Designing a minibinder against an Lrp/AsnC family transcriptional regulator

The surface covered by the binder consisted of a helix, a beta strand and nearby loops of an Lrp/AsnC family transcriptional regulator from Loktanella salsilacus. The binder was an 84-residue miniprotein. All structures and outcomes described here were computed by a predictive model, and none was measured.

Target sequence: MTQPSPTNLDHIDVAILRVLQRDASLSQREVADRVGLSQNACWRRMTRLKEAGVIECQTVRLNLKAIGLDLTVFVMVRTRDHSHAWLDHFRKTVLGIENVIDFYRIAGDYDYMLKIAARDMNHFDLIYQRLTKGAALETVTSYIAMEAIADRRDLPA

Starting binder sequence: GEQVIKMQGDLELARDVLRFAVRQAKRLREPQIFEIRFRDGTRLTVVITPDERGKVSYTQEGPSEDPRVRDVLEALREVIEELN

Here is the predicted structure of the unmutated complex.
């Protein structure tokens, strides 16, 4: 296709997705009622969205503060070694650290961005040591998140 | 490599971040750069430098007469005293 077609998601699909992103515990009947569909019509659309992979999975969203993860740090990394073997090892190391909740390779002055959720600076220290152990990192710049103004918002479908 | 930590004004958090930076300098035997900004754009930059025995000293760039800068530098001196 040379241009995306609206046939993938119409306005009713978007309405369903918005309702589900706010509260996936709603019954099919409740979802149908909120979007103005019969239960059967809503079921067919939700099934298609799941089968198409638009709805990736159902999970729960945790309150970071409530589980004691009060500190967020954005860690920007510039690597010195760019060999395939070294980069593969680095990526595997980072992926083994559960407190790294986002991990991106980025363009610009840094090569990677990590979002790290920690209890406090002492906990971050332990995570940082795992991140930097044996790594040939040229620059590591840590940006302390001072305030989470908006985090993990619903996606615009 | 170069290791930098950046935050904005919050004296109690700054103390914890400075403790982290001093520990990293001592552990790694590498300088650590700490930067803190205040709401009006005032900036303090500190380079925490370890000697061969792992004791740290620091240099700073910023308005030394600013009370907020003085508070952060006092916190740093207390942390260094604690950990050296």
């Amino acid at each position: 296709m040379t241009q995306p077609s609206p046939t993938n998601l119409d306005h009713i699909d978007v309405a369903i997705l918005r309702v589900l992103q706010r509260d996936a515990s709603l019954s099919q009947r409740e979802v149908a009622d909120r979007v103005g569909l019969s239960q059967n019509a809503c079921w067919r659309r939700m099934t298609r969205l799941k089968e198409a992979g638009v709805i990736e999975c159902q999970t729960v969203r945790l309150n970071l503060k409530a589980i004691g993860l009060d500190l967020t740090v954005f860690v920007m990394v510039r690597t010195r070694d760019h060999s395939h073997a070294w980069l593969d090892h680095f990526r595997k190391t980072v992926l083994g650290i559960e407190n790294v909740i986002d991990f991106y390779r980025i363009a610009g002055d840094y090569d990677y961005m990590l979002k790290i959720a920690a209890r406090d600076m002492n906990h971050f220290d332990l995570i940082y040591q795992r991140l930097t152990k044996g790594a040939a990192l040229e620059t590591v710049t840590s940006y302390i998140a001072m305030e989470a103004i908006a985090d993990r918002r619903d996606l615009p479908a | 490599g170069e290791q930098v930590i950046k935050m904005q004004g919050d004296l109690e958090l700054a103390r914890d971040v400075l403790r982290f930076a001093v520990r990293q300098a001592k552990r790694l035997r590498e300088p650590q750069i700490f930067e803190i900004r205040f709401r009006d754009g005032t900036r303090l930059t500190v380079v925490i430098t370890p000697d061969e025995r792992g004791k740290v000293s620091y240099t700073q760039e910023g308005p030394s007469e600013d009370p907020r800068v003085r508070d952060v530098l006092e916190a740093l001196r207390e942390v260094i005293e604690e950990l050296n």

In the starting model, the binder's first strand paired with the target strand from Glu138 to Ile144 through backbone hydrogen bonds. The binder's first helix lay against the target helix bearing Met121, Phe124, Asp125 and Tyr128. Each design was made from, and compared with, the parent sequence, meaning the highest-ranked binder at that point. Below, substituted residues always belong to the binder.

Design 1. Two helix positions were changed, Asp16 to Val and Arg23 to Leu. Asp16 had rested against the target's Met121, and Arg23 had hydrogen-bonded to its Asn122. The design ranked worse and was set aside. Val16 still touched Met121, but Leu23 found no lasting partner, and the binder's Val17 lost contact with the target's Ile144. Losing the hydrogen bond may have mattered, although either substitution could have been responsible.

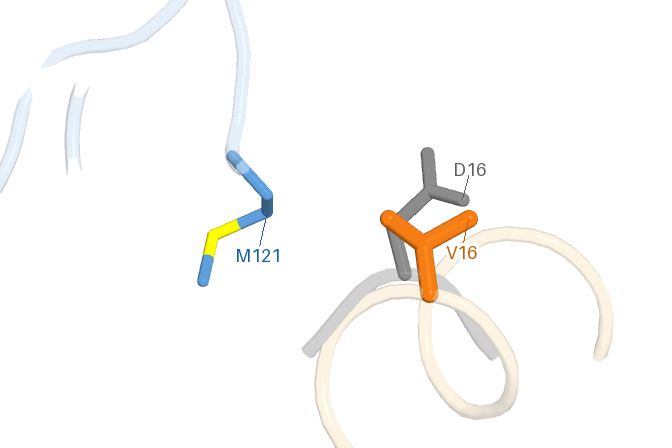
Asp16 to Val beside the target's Met121, with the old side chain gray, the new one orange and target residues blue. Dashes in these pictures mark polar contacts in a single prediction; only those that persist from model to model count as bonds in the text.

Design 2. At the amino terminus, the substitutions were Gly1 to Ser and Glu2 to Arg. Gly1 had only grazed the target's Arg80, Leu137 and Glu138, while Glu2 made backbone hydrogen bonds to Glu138 and Val140 and lay against Thr139. The pair was predicted to be advantageous, and this became the parent sequence. Ser1 settled against Glu138, and Arg2 kept the contacts of the glutamate. A positive charge may suit the neighborhood of the acidic Glu138 better than a negative one, but no salt bridge appeared and the two effects were not separated.

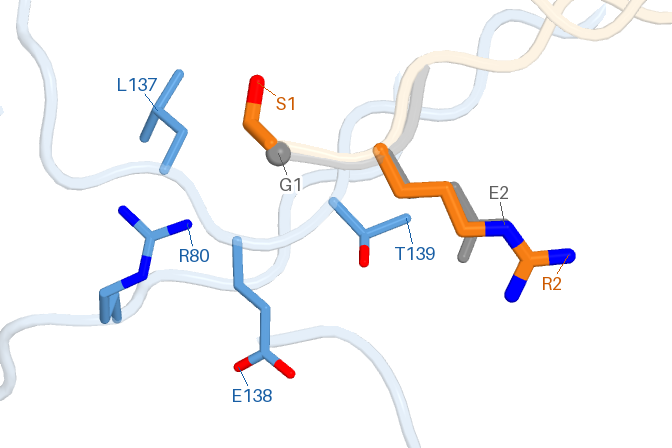
Gly1 to Ser and Glu2 to Arg, with the target's Arg80, Leu137, Glu138 and Thr139.

Design 3. The single substitution Asp16 to Glu lengthened the helix side chain that touched the target's Met121. It was predicted to be tolerated, with essentially no change in rank, and the parent was retained. Glu16 made the same contact with the same charge, so the extra methylene group apparently added little.

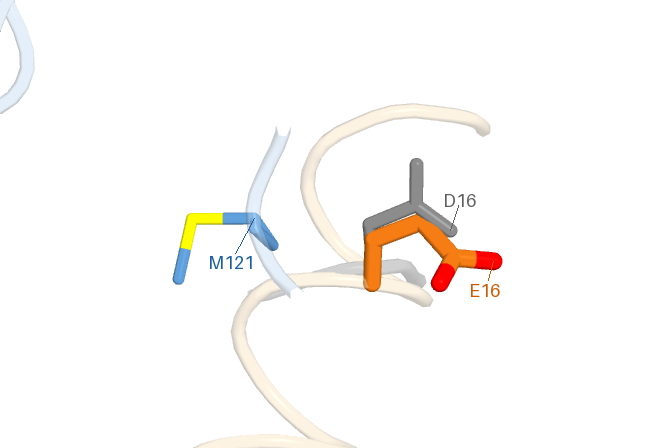
Asp16 to Glu beside the target's Met121.

Design 4. This design combined Phe20 to Met with Arg27 to Lys, both in the helix. Phe20 had nestled among the target's Met121, Phe124, Asp125 and Tyr128, and Arg27 had formed a salt bridge with Asp125 while touching Gln129. The result scored far below the parent and was dropped. Met20 reached the same neighbors, Lys27 hydrogen-bonded to Gln129 but made no salt bridge, and the binder's Val17 parted from Ile144. A flexible methionine may fill this aromatic site less well than a flat ring, and the missing salt bridge could have added to the cost.

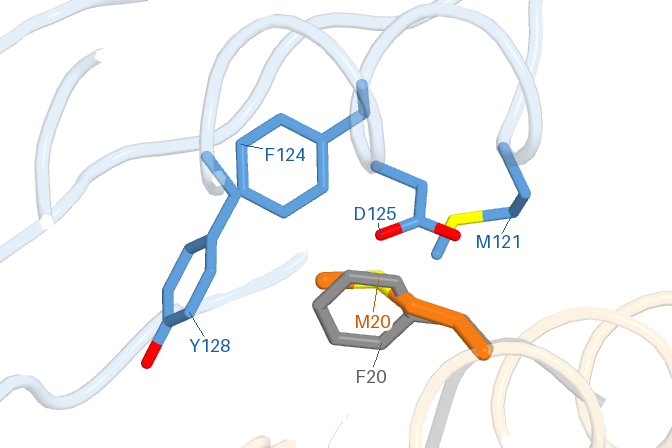
Phe20 to Met among the target's Met121, Phe124, Asp125 and Tyr128.

Design 5. Arg2 to Gln was paired with Phe20 to Leu. The arginine had lain against the target's Thr139, and the phenylalanine had spanned the patch from Met121 to Tyr128. The calculation strongly disfavored the design, so the parent stood. Gln2 kept the backbone pairing but lost Thr139, and Leu20 fell short of Tyr128. A new contact between the binder's Leu13 and Met121 did not compensate. Leucine is hydrophobic but may have been too small here, though the change at position 2 could also have contributed.

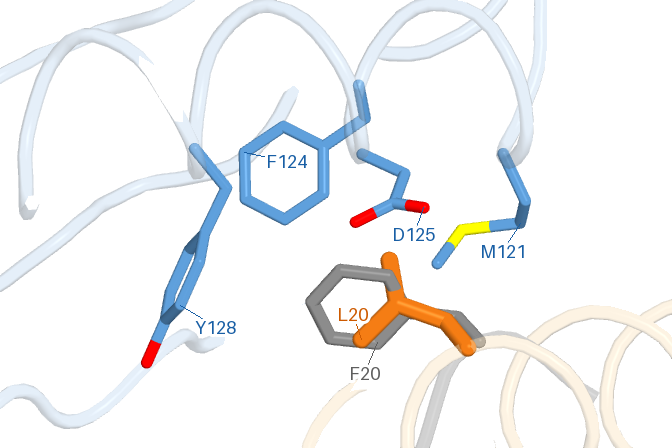
Phe20 to Leu with the target's Met121, Phe124, Asp125 and Tyr128.

Design 6. Adjacent strand residues were changed, Gln3 to Glu and Val4 to Pro. Gln3 had hydrogen-bonded to the target's Tyr128, and Val4 had paired its backbone with Val140 and Ser142 while touching Thr141. This variant was predicted to bind far worse and was discarded. The model could not place it reliably on the target, so its contacts could not be read. Proline lacks an amide hydrogen and fits poorly within a paired strand, which made it the likelier cause, although Glu3 was never tested alone.

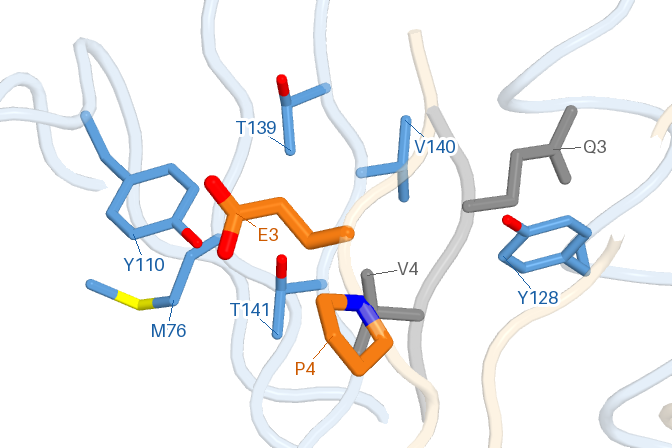
Gln3 to Glu and Val4 to Pro, overlaid on the parent's pose, with the target's Met76, Tyr110, Tyr128, Thr139, Val140 and Thr141.

Design 7. Also in the strand came Arg2 to His and Ile5 to Val. Arg2 had contacted the target's Thr139, and Ile5 its Ser142 and Ile144. The design scored below the parent and was not kept. His2 preserved the backbone bonds but lost Thr139, Val5 kept both neighbors, and the binder's Gln3 gained a contact with Val140. Both new side chains were shorter, so thinner packing along the strand was a plausible explanation.

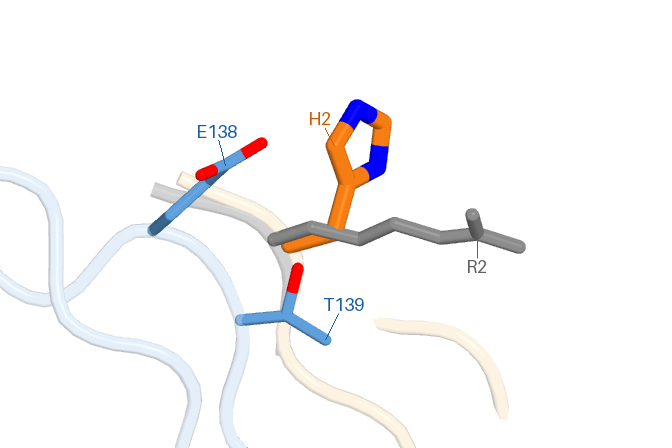
Arg2 to His beside the target's Glu138 and Thr139.

Design 8. The substitutions were Met7 to Ser in the strand and Phe20 to Ser in the helix. Met7 had touched the target's Ile144 and Met146, and Phe20 had occupied the patch beside Phe124 and Tyr128. They were predicted to be highly damaging together, and neither was carried forward. Ser7 lost Met146, which the binder's Leu13 now touched. Ser20 contacted Met121 and hydrogen-bonded to Asp125 but reached neither aromatic residue. The binder also lost its Val17 contact with Ile144 and its Arg27 salt bridge. A new hydrogen bond probably could not repay so much lost nonpolar packing.

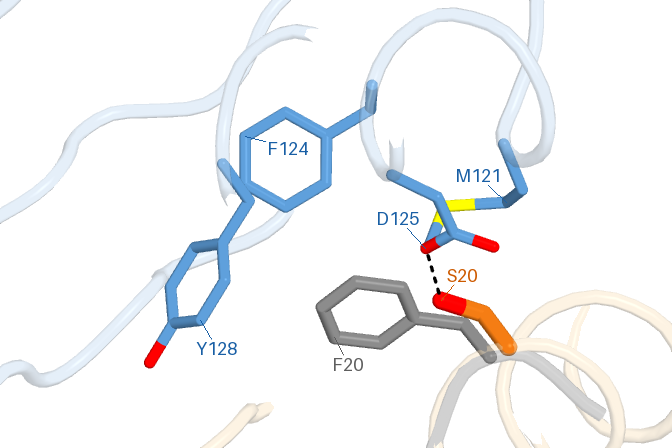
Phe20 to Ser with the target's Met121, Phe124, Asp125 and Tyr128.

Design 9. Gln8 to Glu altered the strand residue lying against the target's Met146. The design ranked better and became the parent sequence. Glu8 touched Met146 just as the glutamine had. The gain belonged to this substitution alone, but the contacts did not explain it.

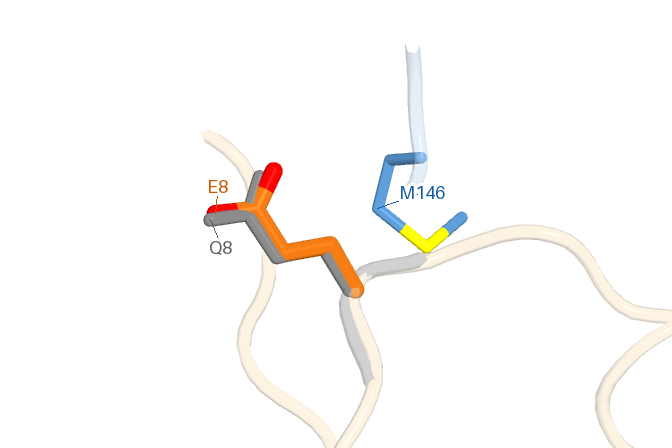
Gln8 to Glu beside the target's Met146.

Design 10. Ser1 to Gly was combined with Arg27 to Tyr. In this parent, Ser1 only brushed the target's Arg80, Leu137 and Glu138, whereas Arg27 bridged to Asp125 and touched Gln129. The calculation disfavored the pair, leaving the parent in place. Gly1 was as loosely engaged as the serine, Tyr27 merely skimmed Gln129, and the binder's Arg23 took up a salt bridge with Asp125. The larger change in contacts pointed to position 27, without proving it responsible.

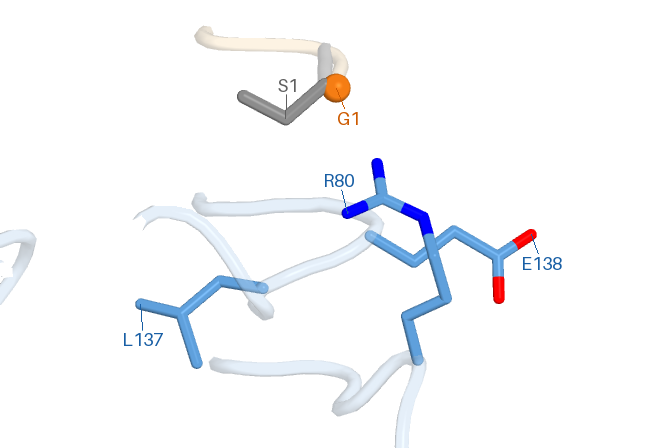
Ser1 to Gly near the target's Arg80, Leu137 and Glu138.

Design 11. Next came Arg2 to Tyr and Asp16 to Leu. Arg2 had paired with the backbone of the target's Glu138 and Val140 and touched Thr139, and Asp16 had contacted Met121. The design ranked far worse and was abandoned. Tyr2 still touched Thr139 but lost the backbone hydrogen bonds, Leu16 stayed against Met121, and the binder's Arg23 gained a salt bridge with Asp125. Fraying at the end of the paired strand may explain the drop, although this was also the second disfavored design with a hydrophobic residue at position 16.

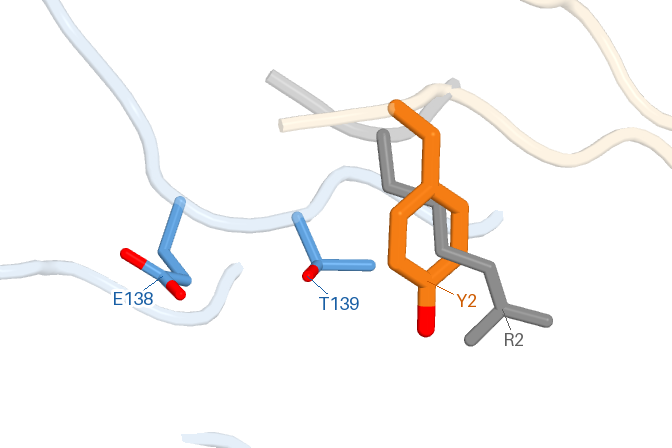
Arg2 to Tyr beside the target's Glu138 and Thr139.

Design 12. Two earlier substitutions were brought together, Ile5 to Val and Phe20 to Leu. Ile5 had touched the target's Ser142 and Ile144, and Phe20 its Met121, Phe124, Asp125 and Tyr128. Binding was predicted to be far worse, and the parent was kept. Val5 lost Ser142 and Leu20 again missed Tyr128. The binder's Arg2 and Val17 also lost their contacts with Thr139 and Ile144, respectively. Shrinking both side chains probably loosened the hydrophobic center of the interface.

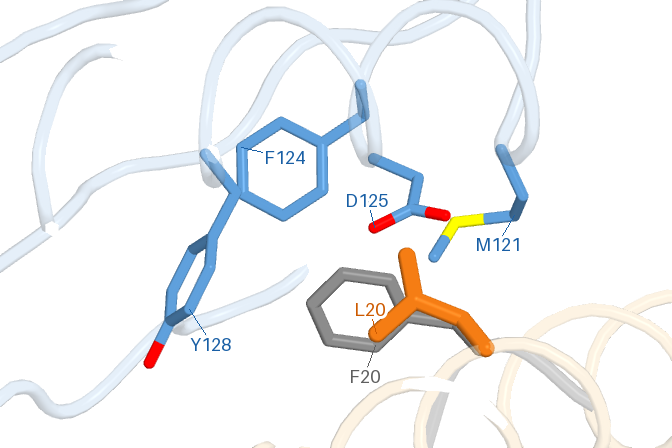
Phe20 to Leu amid the target's Met121, Phe124, Asp125 and Tyr128.

Design 13. Gln3 to His was made together with Gln32 to Phe. Gln3 had hydrogen-bonded to the target's Tyr128, while Gln32, on the binder's second strand, had no persistent partner on the target. The design scored above the parent and replaced it. His3 kept the hydrogen bond and also fitted against Tyr128 and Val140, and Phe32 reached Tyr128 too. Elsewhere, the binder's Ser1 hydrogen-bonded to the backbone of Leu137, Arg23 took over the Asp125 salt bridge from Arg27, Arg27 hydrogen-bonded to Thr132, and Lys6 lost Thr141. Closer packing around Tyr128 was a likely source of the gain.

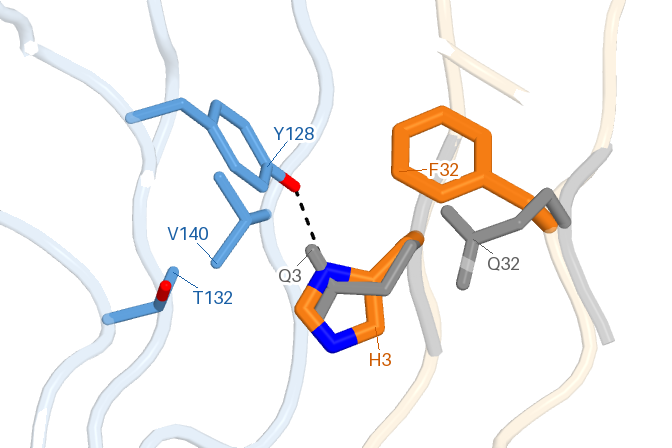
Gln3 to His and Gln32 to Phe, with the target's Tyr128, Thr132 and Val140.

Design 14. The substitutions were Ile5 to Asn and Arg23 to Glu. Ile5 had lain against the target's Ser142 and Ile144, and Arg23 had bonded to its Asn122 and Asp125. The combination was predicted to be severely damaging and was not adopted. Asn5 made only glancing contacts, Glu23 brought a negative charge close to Asp125, and the binder's Arg27 lost its bond to Thr132. Added contacts from the binder's Lys6 to Thr141, and from Met7 and Leu13 to Met146, did not offset this. Lost packing and charge repulsion were both plausible causes.

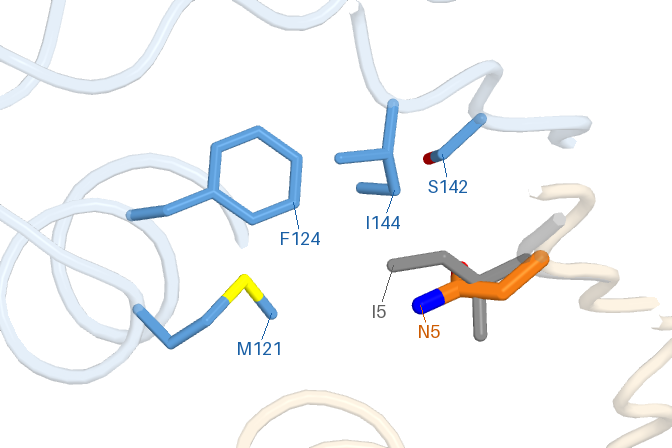
Ile5 to Asn with the target's Met121, Phe124, Ser142 and Ile144.

Design 15. Phe32 to Met replaced the second-strand ring that touched the target's Tyr128. The design ranked about level with the parent, which was retained. Met32 made no consistent contact with the target, so the ring's contact appeared dispensable. This suggested that His3 supplied more of the gain in design 13, although it was never tested with Gln32.

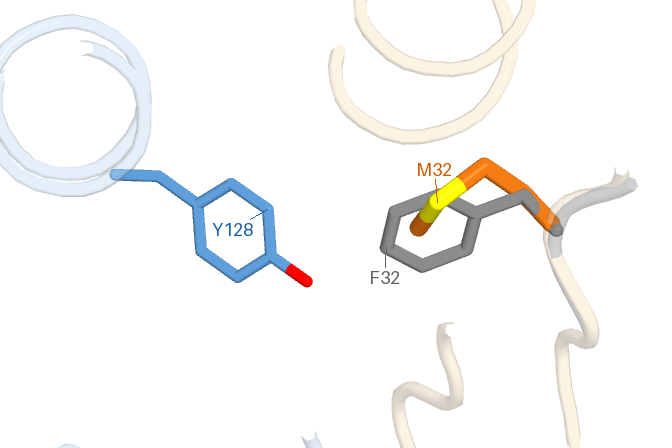
Phe32 to Met near the target's Tyr128.

The best design overall was design 13, which carried Gly1 to Ser, Glu2 to Arg, Gln3 to His, Gln8 to Glu and Gln32 to Phe. It ranked far better than the starting binder, and its interface was predicted with confidence.

Final binder sequence: SRHVIKMEGDLELARDVLRFAVRQAKRLREPFIFEIRFRDGTRLTVVITPDERGKVSYTQEGPSEDPRVRDVLEALREVIEELN

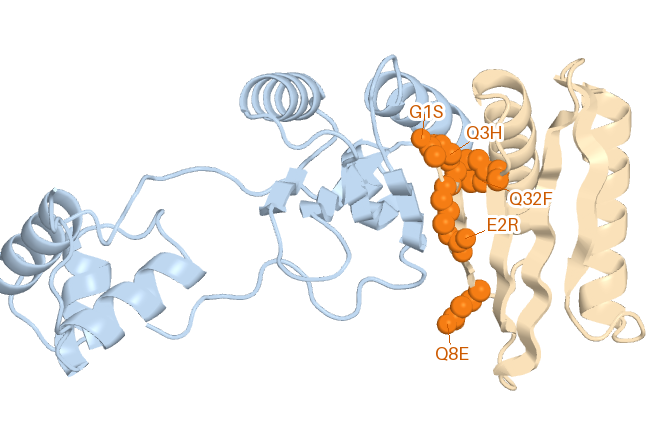
The final complex, with the target pale blue, the binder pale orange and the side chains that differ from the start as orange spheres.

The predictions favored a binder whose strand paired without interruption along the target's Glu138 to Ile144, through the backbone at binder positions 2, 4 and 6. On that strand they favored serine and arginine together at positions 1 and 2, a histidine at 3 able to both bond to and lie against Tyr128, isoleucine at 5 against Ile144, and glutamate at 8. On the helix they favored phenylalanine at 20, spanning the target's Met121, Phe124 and Tyr128, and arginines at 23 and 27 facing its polar Asn122, Asp125, Gln129 and Thr132. Position 16 accepted either acidic residue, and position 32 accepted methionine as well as phenylalanine.

The disfavored designs all carried paired substitutions, so the warnings are less certain for any one position. They argued against proline in the paired strand, smaller or polar side chains at binder positions 5, 7 and 20, hydrophobic residues at 16, replacement of the arginines at 2, 23 and 27, and negative charge beside the target's Asp125.